# Side-chain preferences of a minibinder against a Nitrosomonas toxin

The target was a toxin from Nitrosomonas, possibly a single domain of a larger protein. The site examined lay mostly on its helices, with a short stretch of strand at one edge. The binder was a helical miniprotein of 63 residues.

Target sequence: MRCKVSKEARGDIREIGHYTQRKWGKDQRRNYLNDLNKKFGLLAENPLLGRRCDSIREGYFRFEYVSHVIFYKQEKDFIVISRVIHQSRDVKALLGETGKA

Starting binder sequence: QVYSAADLAFKPKEIQERMLRRLREEGVSEDDVDRILGEALLNLHEGMTEEEALEAALEEVRQ

Backbone model:
């Protein structure tokens, strides 16, 4: 099964990469990218590695990765990486059906 | 050149090193290389070849 990475998730990943590089340097940013791609590949091969999180947003799964949570949806023939959000953030406010308010 | 999800799950270091070398051959500065590599690796997940993934990532930076 393949995966697609949403525009929003690509933005999340760029922000994480910038922060990681500023705080810990280029080697840590490269290690982060390596690990992240590994996780996306693993999730595409086995989408049930994550937990359902319909209470946050219907149809979503979550998978924890270091200090972040990968949110994704399972489609018929692929998964969509929807967001990659720091575990300290208010996930319901960012992703929830009521997040507008 | 098209990678399976398993290849990306289990061989990311080899893929990353090869793509880094190609970006440096394209003249990408060390200031940009990790950002562009990040975009290129994500493009591989969408079924692009390495060449397509690198070109798409380079095009995005040049905007």

The target's side of the site included the basic residues Arg10, Arg14, Lys26, Arg29 and Arg30, the nonpolar Ile13, Leu33, Phe40 and Leu42, and the strand from Arg2 to Val5. All structures were predicted, and every statement about binding rests on computed assessments of them, without measurement.

Each candidate was made from the working design, the best obtained up to that point, and compared with it. The starting binder could not be placed on the target with confidence.

## Helix 3, helix 2 and the connecting loop

Candidate 1 had methionine in place of the binder's Leu41, in helix 3, and predicted binding was far stronger. The complex now had a credible arrangement, in which Met41 only grazed the target's Asn37. A flexible, unbranched side chain may have fitted more easily than leucine, but so light a contact did not explain the size of the gain. This became the working design.

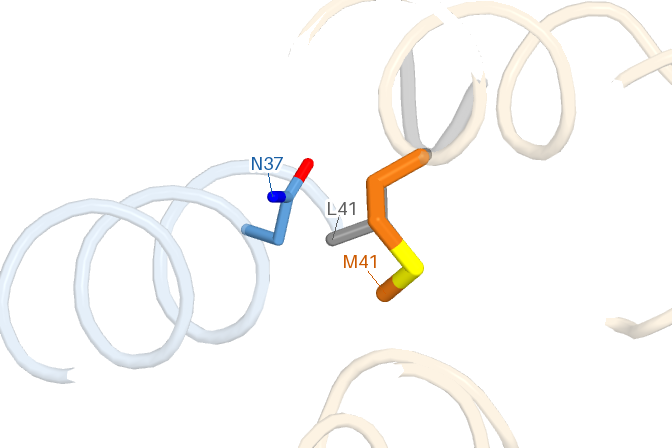
Methionine in place of binder Leu41 near target Asn37, with the old side chain in gray, the new one in orange and target residues in blue. Only one of the repeated predictions is pictured each time, with dashes for its possible hydrogen bonds; the text counts only contacts that most of the models share.

Candidate 2, with tryptophan in place of Asp34 in the binder's helix 3, ranked far worse. The aspartate had formed salt bridges with the target's Lys26 and Arg30 and rested against Arg29 and Arg30. With tryptophan, no reliable binding mode emerged, plausibly because a bulky neutral ring could not replace a small anion among these cations. Asp34 was retained.

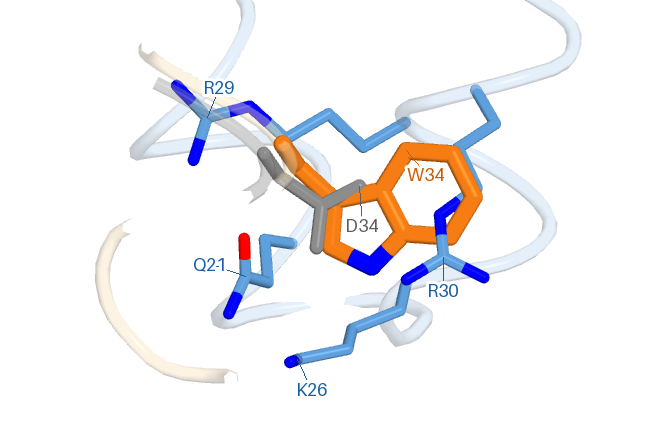
Tryptophan in place of binder Asp34, laid onto the earlier design's pose, with target Gln21, Lys26, Arg29 and Arg30.

Candidate 3 combined valine in place of Leu20, in the binder's helix 2, with alanine in place of Asp31, in the following loop. The pair was computed to be unfavorable. Leucine had packed against the target's Arg30, which the shorter valine scarcely reached, while neither residue at position 31 made a lasting contact. The binder's Glu30 also lost its salt bridge to Arg30, and its Ala9 no longer lay against target Gly41. Neither mutation was kept, and their effects could not be separated.

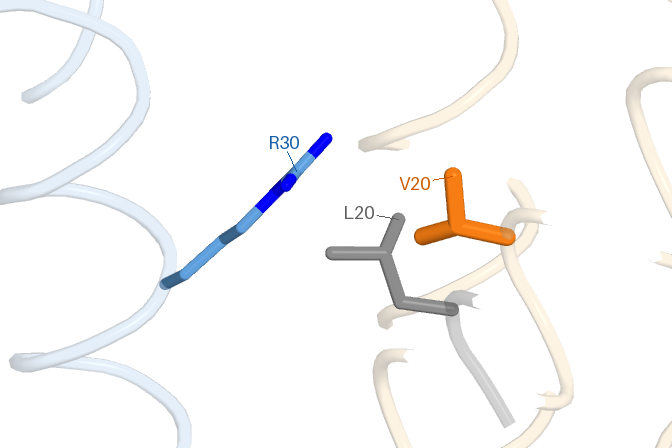
Valine in place of binder Leu20, beside target Arg30.

Candidate 4 again had valine in place of the binder's Leu20, now with aspartate in place of its loop residue Glu30, and was expected to be a weaker binder. This time valine did pack on the target's Arg30. Asp30 preserved a backbone hydrogen bond to target Lys26 but lost glutamate's salt bridges to Lys26 and Arg30, and the binder's Asp34 lost its own to Lys26. The shorter acid may have lacked reach, although valine, present in both this candidate and the previous one, could also have contributed. Both mutations were dropped.

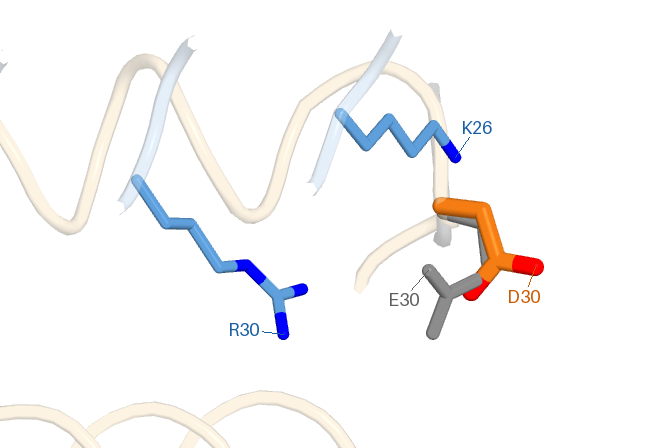
Aspartate in place of binder Glu30, with target Lys26 and Arg30.

In candidate 5, lysine stood in place of Glu39 in the binder's helix 3, and the predicted effect was strongly negative. Glutamate had paired with the target's Arg10 and Arg14, whereas the lysine variant had no dependable placement. Reversing the charge probably turned attraction into repulsion. Glu39 stayed.

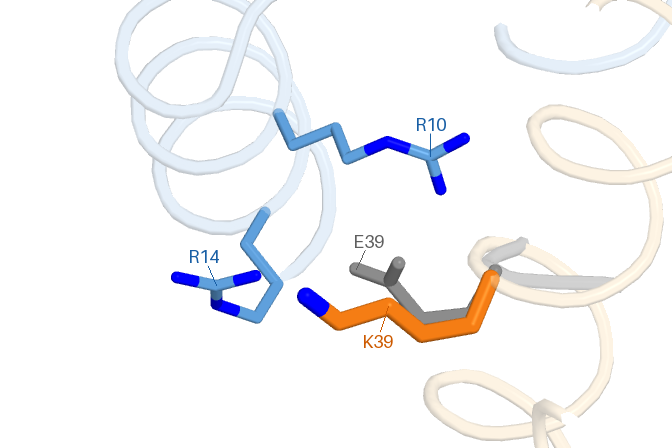
Lysine in place of binder Glu39, laid onto the earlier design's pose, with target Arg10 and Arg14.

Candidate 6 carried asparagine in place of Arg24 in the binder's helix 2 and ranked about the same. The arginine had sat near the like-charged Arg30 of the target, and asparagine made no persistent contact. Any relief of repulsion may have been offset by the loss of the salt bridge from binder Glu30 to that same arginine. The working design was unchanged.

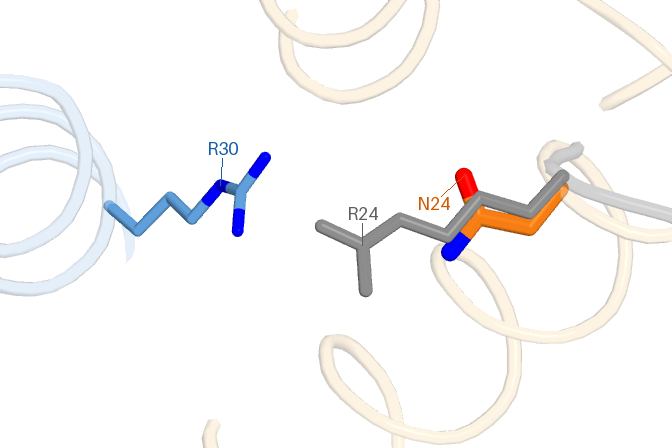
Asparagine in place of binder Arg24, near target Arg30.

## The middle of helix 3 and the helix 1 contact

Candidate 7 had isoleucine in place of Val33 and threonine in place of Gly38, both in the binder's helix 3. Predicted binding was stronger. Like valine, Ile33 only brushed the target's Lys26 and Arg30. Glycine had hardly touched target Leu33, whereas threonine packed on it and hydrogen-bonded to Arg29, as suits a small side chain bearing both a methyl and a hydroxyl.

Contacts shifted elsewhere too: the binder's His45 gained a hydrogen bond to the backbone of target Asn37, while its Arg35 and Leu42 stopped packing on target Arg14 and Val5, respectively. Threonine made the more visible change, but neither mutation was tested alone. Both entered the working design.

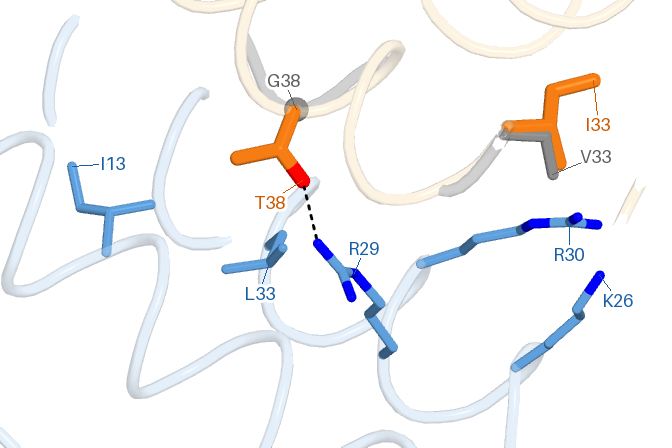
Threonine in place of binder Gly38 and isoleucine in place of Val33, with target Ile13, Lys26, Arg29, Arg30 and Leu33.

Glutamine in place of the binder's Asp34, in candidate 8, was computed to be highly unfavorable. Aspartate had held its salt bridges to the target's Lys26 and Arg30, along with a backbone hydrogen bond to Arg29. The longer, neutral glutamine left the binder's position uncertain, suggesting that polarity alone was insufficient here. It was discarded.

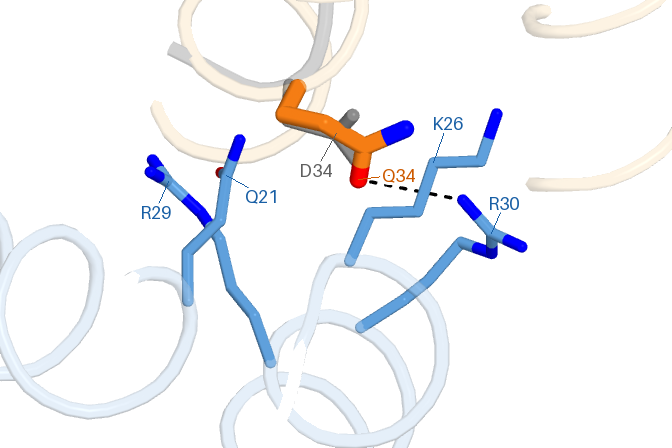
Glutamine in place of binder Asp34, with target Gln21, Lys26, Arg29 and Arg30.

Candidate 9, with leucine in place of Phe10 in the binder's helix 1, ranked worse. The phenyl ring had rested on the target's Leu42, but leucine found no stable partner, perhaps for want of a ring's reach and flat face. Hydrogen bonds from the binder's Asp34 and Thr38 to target Arg29 also disappeared, although its Gln16 gained one to target Asn34 and its Met41 packed on target Leu33. The mutation was not adopted.

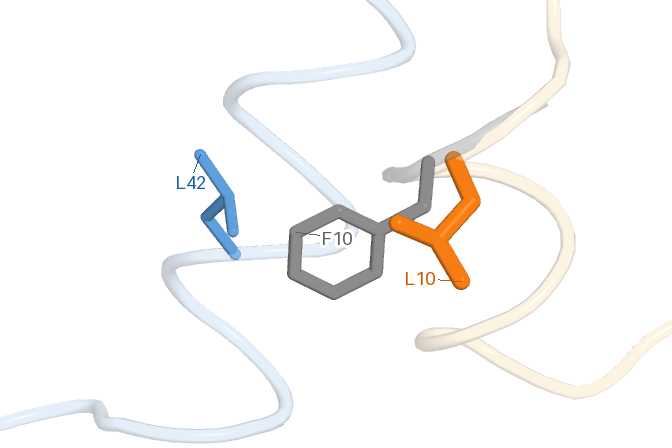
Leucine in place of binder Phe10, near target Leu42.

Candidate 10 had asparagine in place of the binder's Asp34 and was expected to be a much weaker binder. The amide hydrogen-bonded to the target's Gln21 and Arg30 and still packed on Arg29 and Arg30, but the salt bridges were gone. The binder's Leu20 also lost its packing on target Arg30, and its Glu30 lost the backbone bond to target Lys26. Because asparagine is nearly the same shape as aspartate, the result pointed to charge as the requirement, consistent with tryptophan and glutamine. Asp34 again remained.

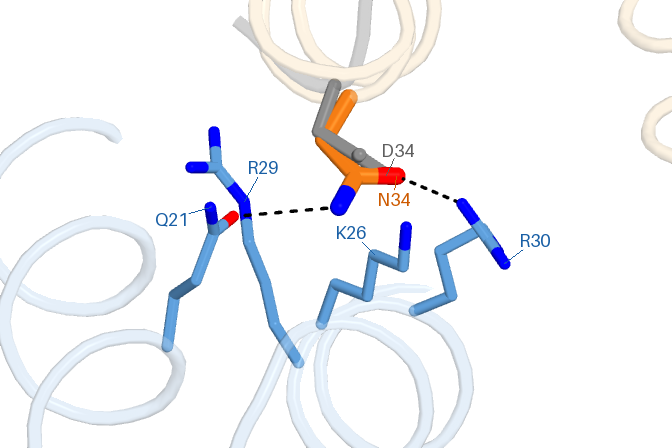
Asparagine in place of binder Asp34, with target Gln21, Lys26, Arg29 and Arg30.

For candidate 11, with histidine in place of the binder's Phe10, the predicted effect was positive. Packing on the target's Leu42 gave way to a hydrogen bond with its Glu45, against which the binder's Ala5 and Ala6 no longer packed. A polar ring may have suited this partly charged edge better than either phenylalanine or leucine. His10 was carried forward.

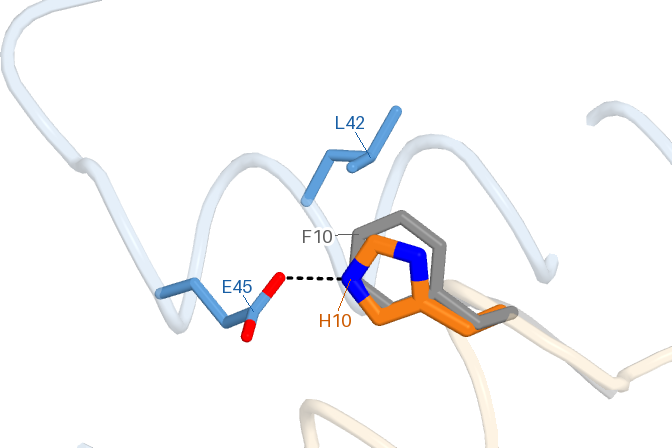
Histidine in place of binder Phe10, with target Leu42 and Glu45.

## Helices 1 and 3 and the target's strand edge

Candidate 12 paired phenylalanine in place of the binder's Leu8, in helix 1, with alanine in place of its Ile36, in helix 3. It ranked better. Leucine had lightly touched the target's Asn37 and Lys38, and phenylalanine extended this glancing contact to Gly41. Position 36 had no consistent target contact in either form.

The binder's Ala5 settled on target Gly41, and its Lys13 and Gln16 gained hydrogen bonds involving the backbone, with target Asn34 and Arg30, respectively. Meanwhile, binder His10 lost its bond to target Glu45, and binder Asp34 its backbone bond to target Arg29. The helices may have seated differently, but the contacts offered no clear explanation or basis for crediting either mutation. Both joined the working design.

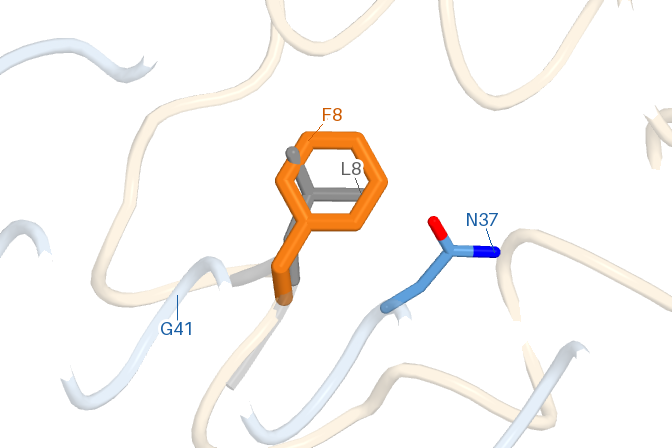
Phenylalanine in place of binder Leu8, with target Asn37 and Gly41.

Candidate 13 had histidine in place of the binder's Phe8 and tryptophan in place of its Thr38, and predicted binding was much weaker. Phe8 had been peripheral, while Thr38 had packed on the target's Leu33. The variant yielded no convincing complex. Crowding by tryptophan was a plausible cause, though histidine could not be excluded. Neither was retained.

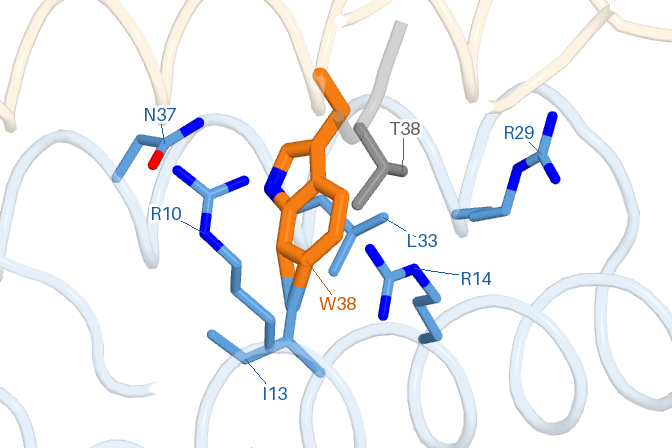
Tryptophan in place of binder Thr38, with target Arg10, Ile13, Arg14, Arg29, Leu33 and Asn37.

Leucine in place of Glu46, in the binder's helix 3, made candidate 14 rank far worse. Glutamate had packed on the target's Lys4, hydrogen-bonded to the Val5 backbone and formed a salt bridge with Arg10. Leucine can make neither polar interaction, which probably explained why the binder could no longer be placed reliably. Glu46 was kept.

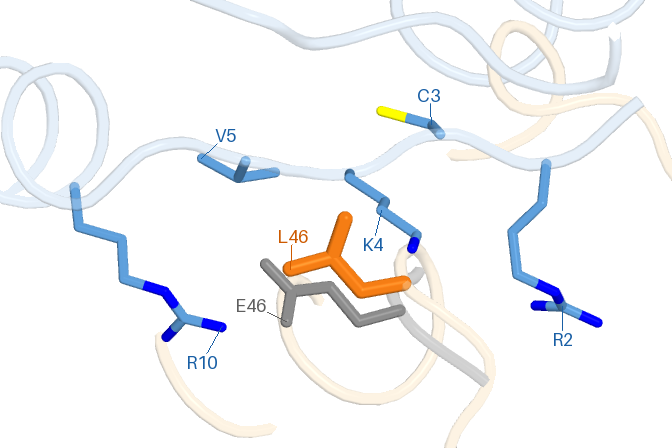
Leucine in place of binder Glu46, laid onto the earlier design's pose, with target Arg2, Cys3, Lys4, Val5 and Arg10.

Candidate 15 carried arginine in place of the binder's Thr38, a mutation computed to be very unfavorable. Threonine had fitted against the target's Leu33, but with arginine no trustworthy arrangement was found. A long cation was likely both too large and poorly matched to the nearby target Arg14 and Arg29. Thr38 was left in place.

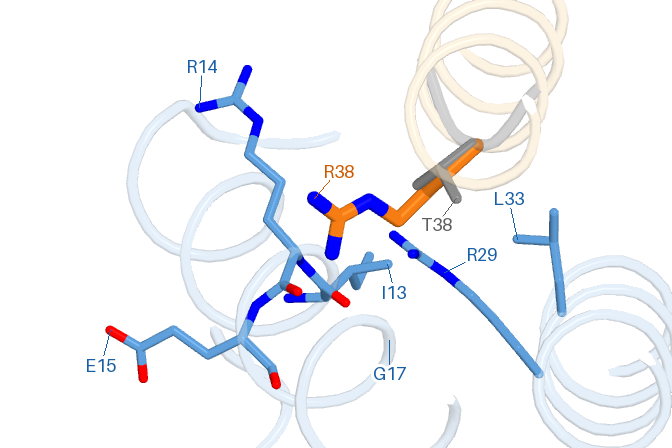
Arginine in place of binder Thr38, laid onto the earlier design's pose, with target Ile13, Arg14, Glu15, Gly17, Arg29 and Leu33.

With isoleucine in place of Ala5 in the binder's helix 1, candidate 16 was expected to be a weaker binder. Alanine had packed on the target's Gly41. Isoleucine instead touched Met1, Arg2, Ala44 and Glu45, and the binder's His10 regained its hydrogen bond to target Glu45. The broader contact did not help, possibly because the branched side chain prevented close approach to the glycine. It was not carried forward.

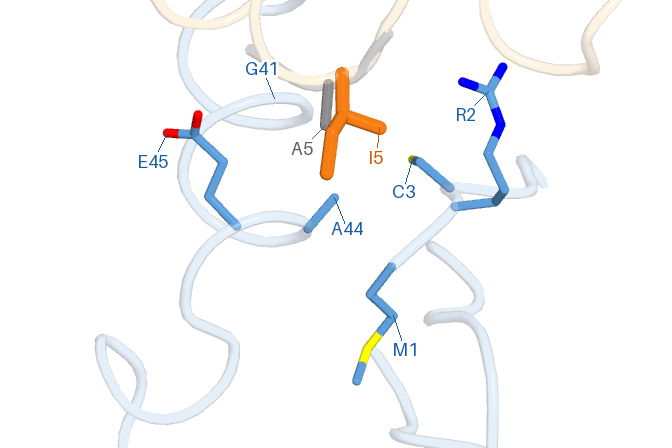
Isoleucine in place of binder Ala5, with target Met1, Arg2, Cys3, Gly41, Ala44 and Glu45.

## The interface as a whole

The best design overall was candidate 12, which ranked far better than the start and had a confidently predicted interface. It had acquired Phe8, His10, Ile33, Ala36, Thr38 and Met41.

Final binder sequence: QVYSAADFAHKPKEIQERMLRRLREEGVSEDDIDRALTEAMLNLHEGMTEEEALEAALEEVRQ

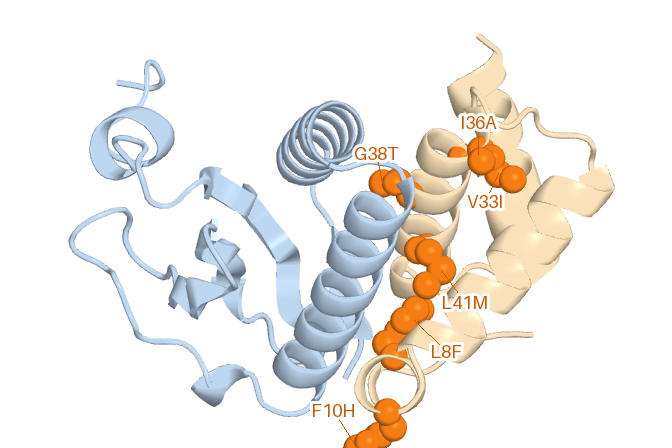
The final complex, with the target in pale blue, the binder in pale orange and side chains that differ from the start as orange spheres.

Above all, the predictions favored acidic binder residues facing the target's basic groups: Asp34 at Lys26 and Arg30, Glu39 at Arg10 and Arg14, and Glu46 at Arg10 and the strand edge. The binder's Glu30 and Glu60 added salt bridges, although Glu30 was changed only in combination and Glu60 was never varied.

Between these anchors, the predictions favored a compact threonine at binder position 38, against target Leu33, and methionine over leucine at position 41, beside target Asn37. The binder's untested Leu37, Leu42 and His45 supplied further packing on target Leu33, Ile13 and Phe40. In helix 1, a small alanine was preferred at position 5 and histidine at position 10, though the latter's hydrogen bond did not persist. Phe8, Ile33, Ala36 and Thr38 entered the binder only in pairs.

The predictions argued against neutralizing or reversing the anchoring acids, even with a similarly shaped amide, and against a large cation at binder position 38 or a branched residue at position 5. Shortening the binder's Leu20 and placing tryptophan at its position 38 were also disfavored, but only in combination with other mutations.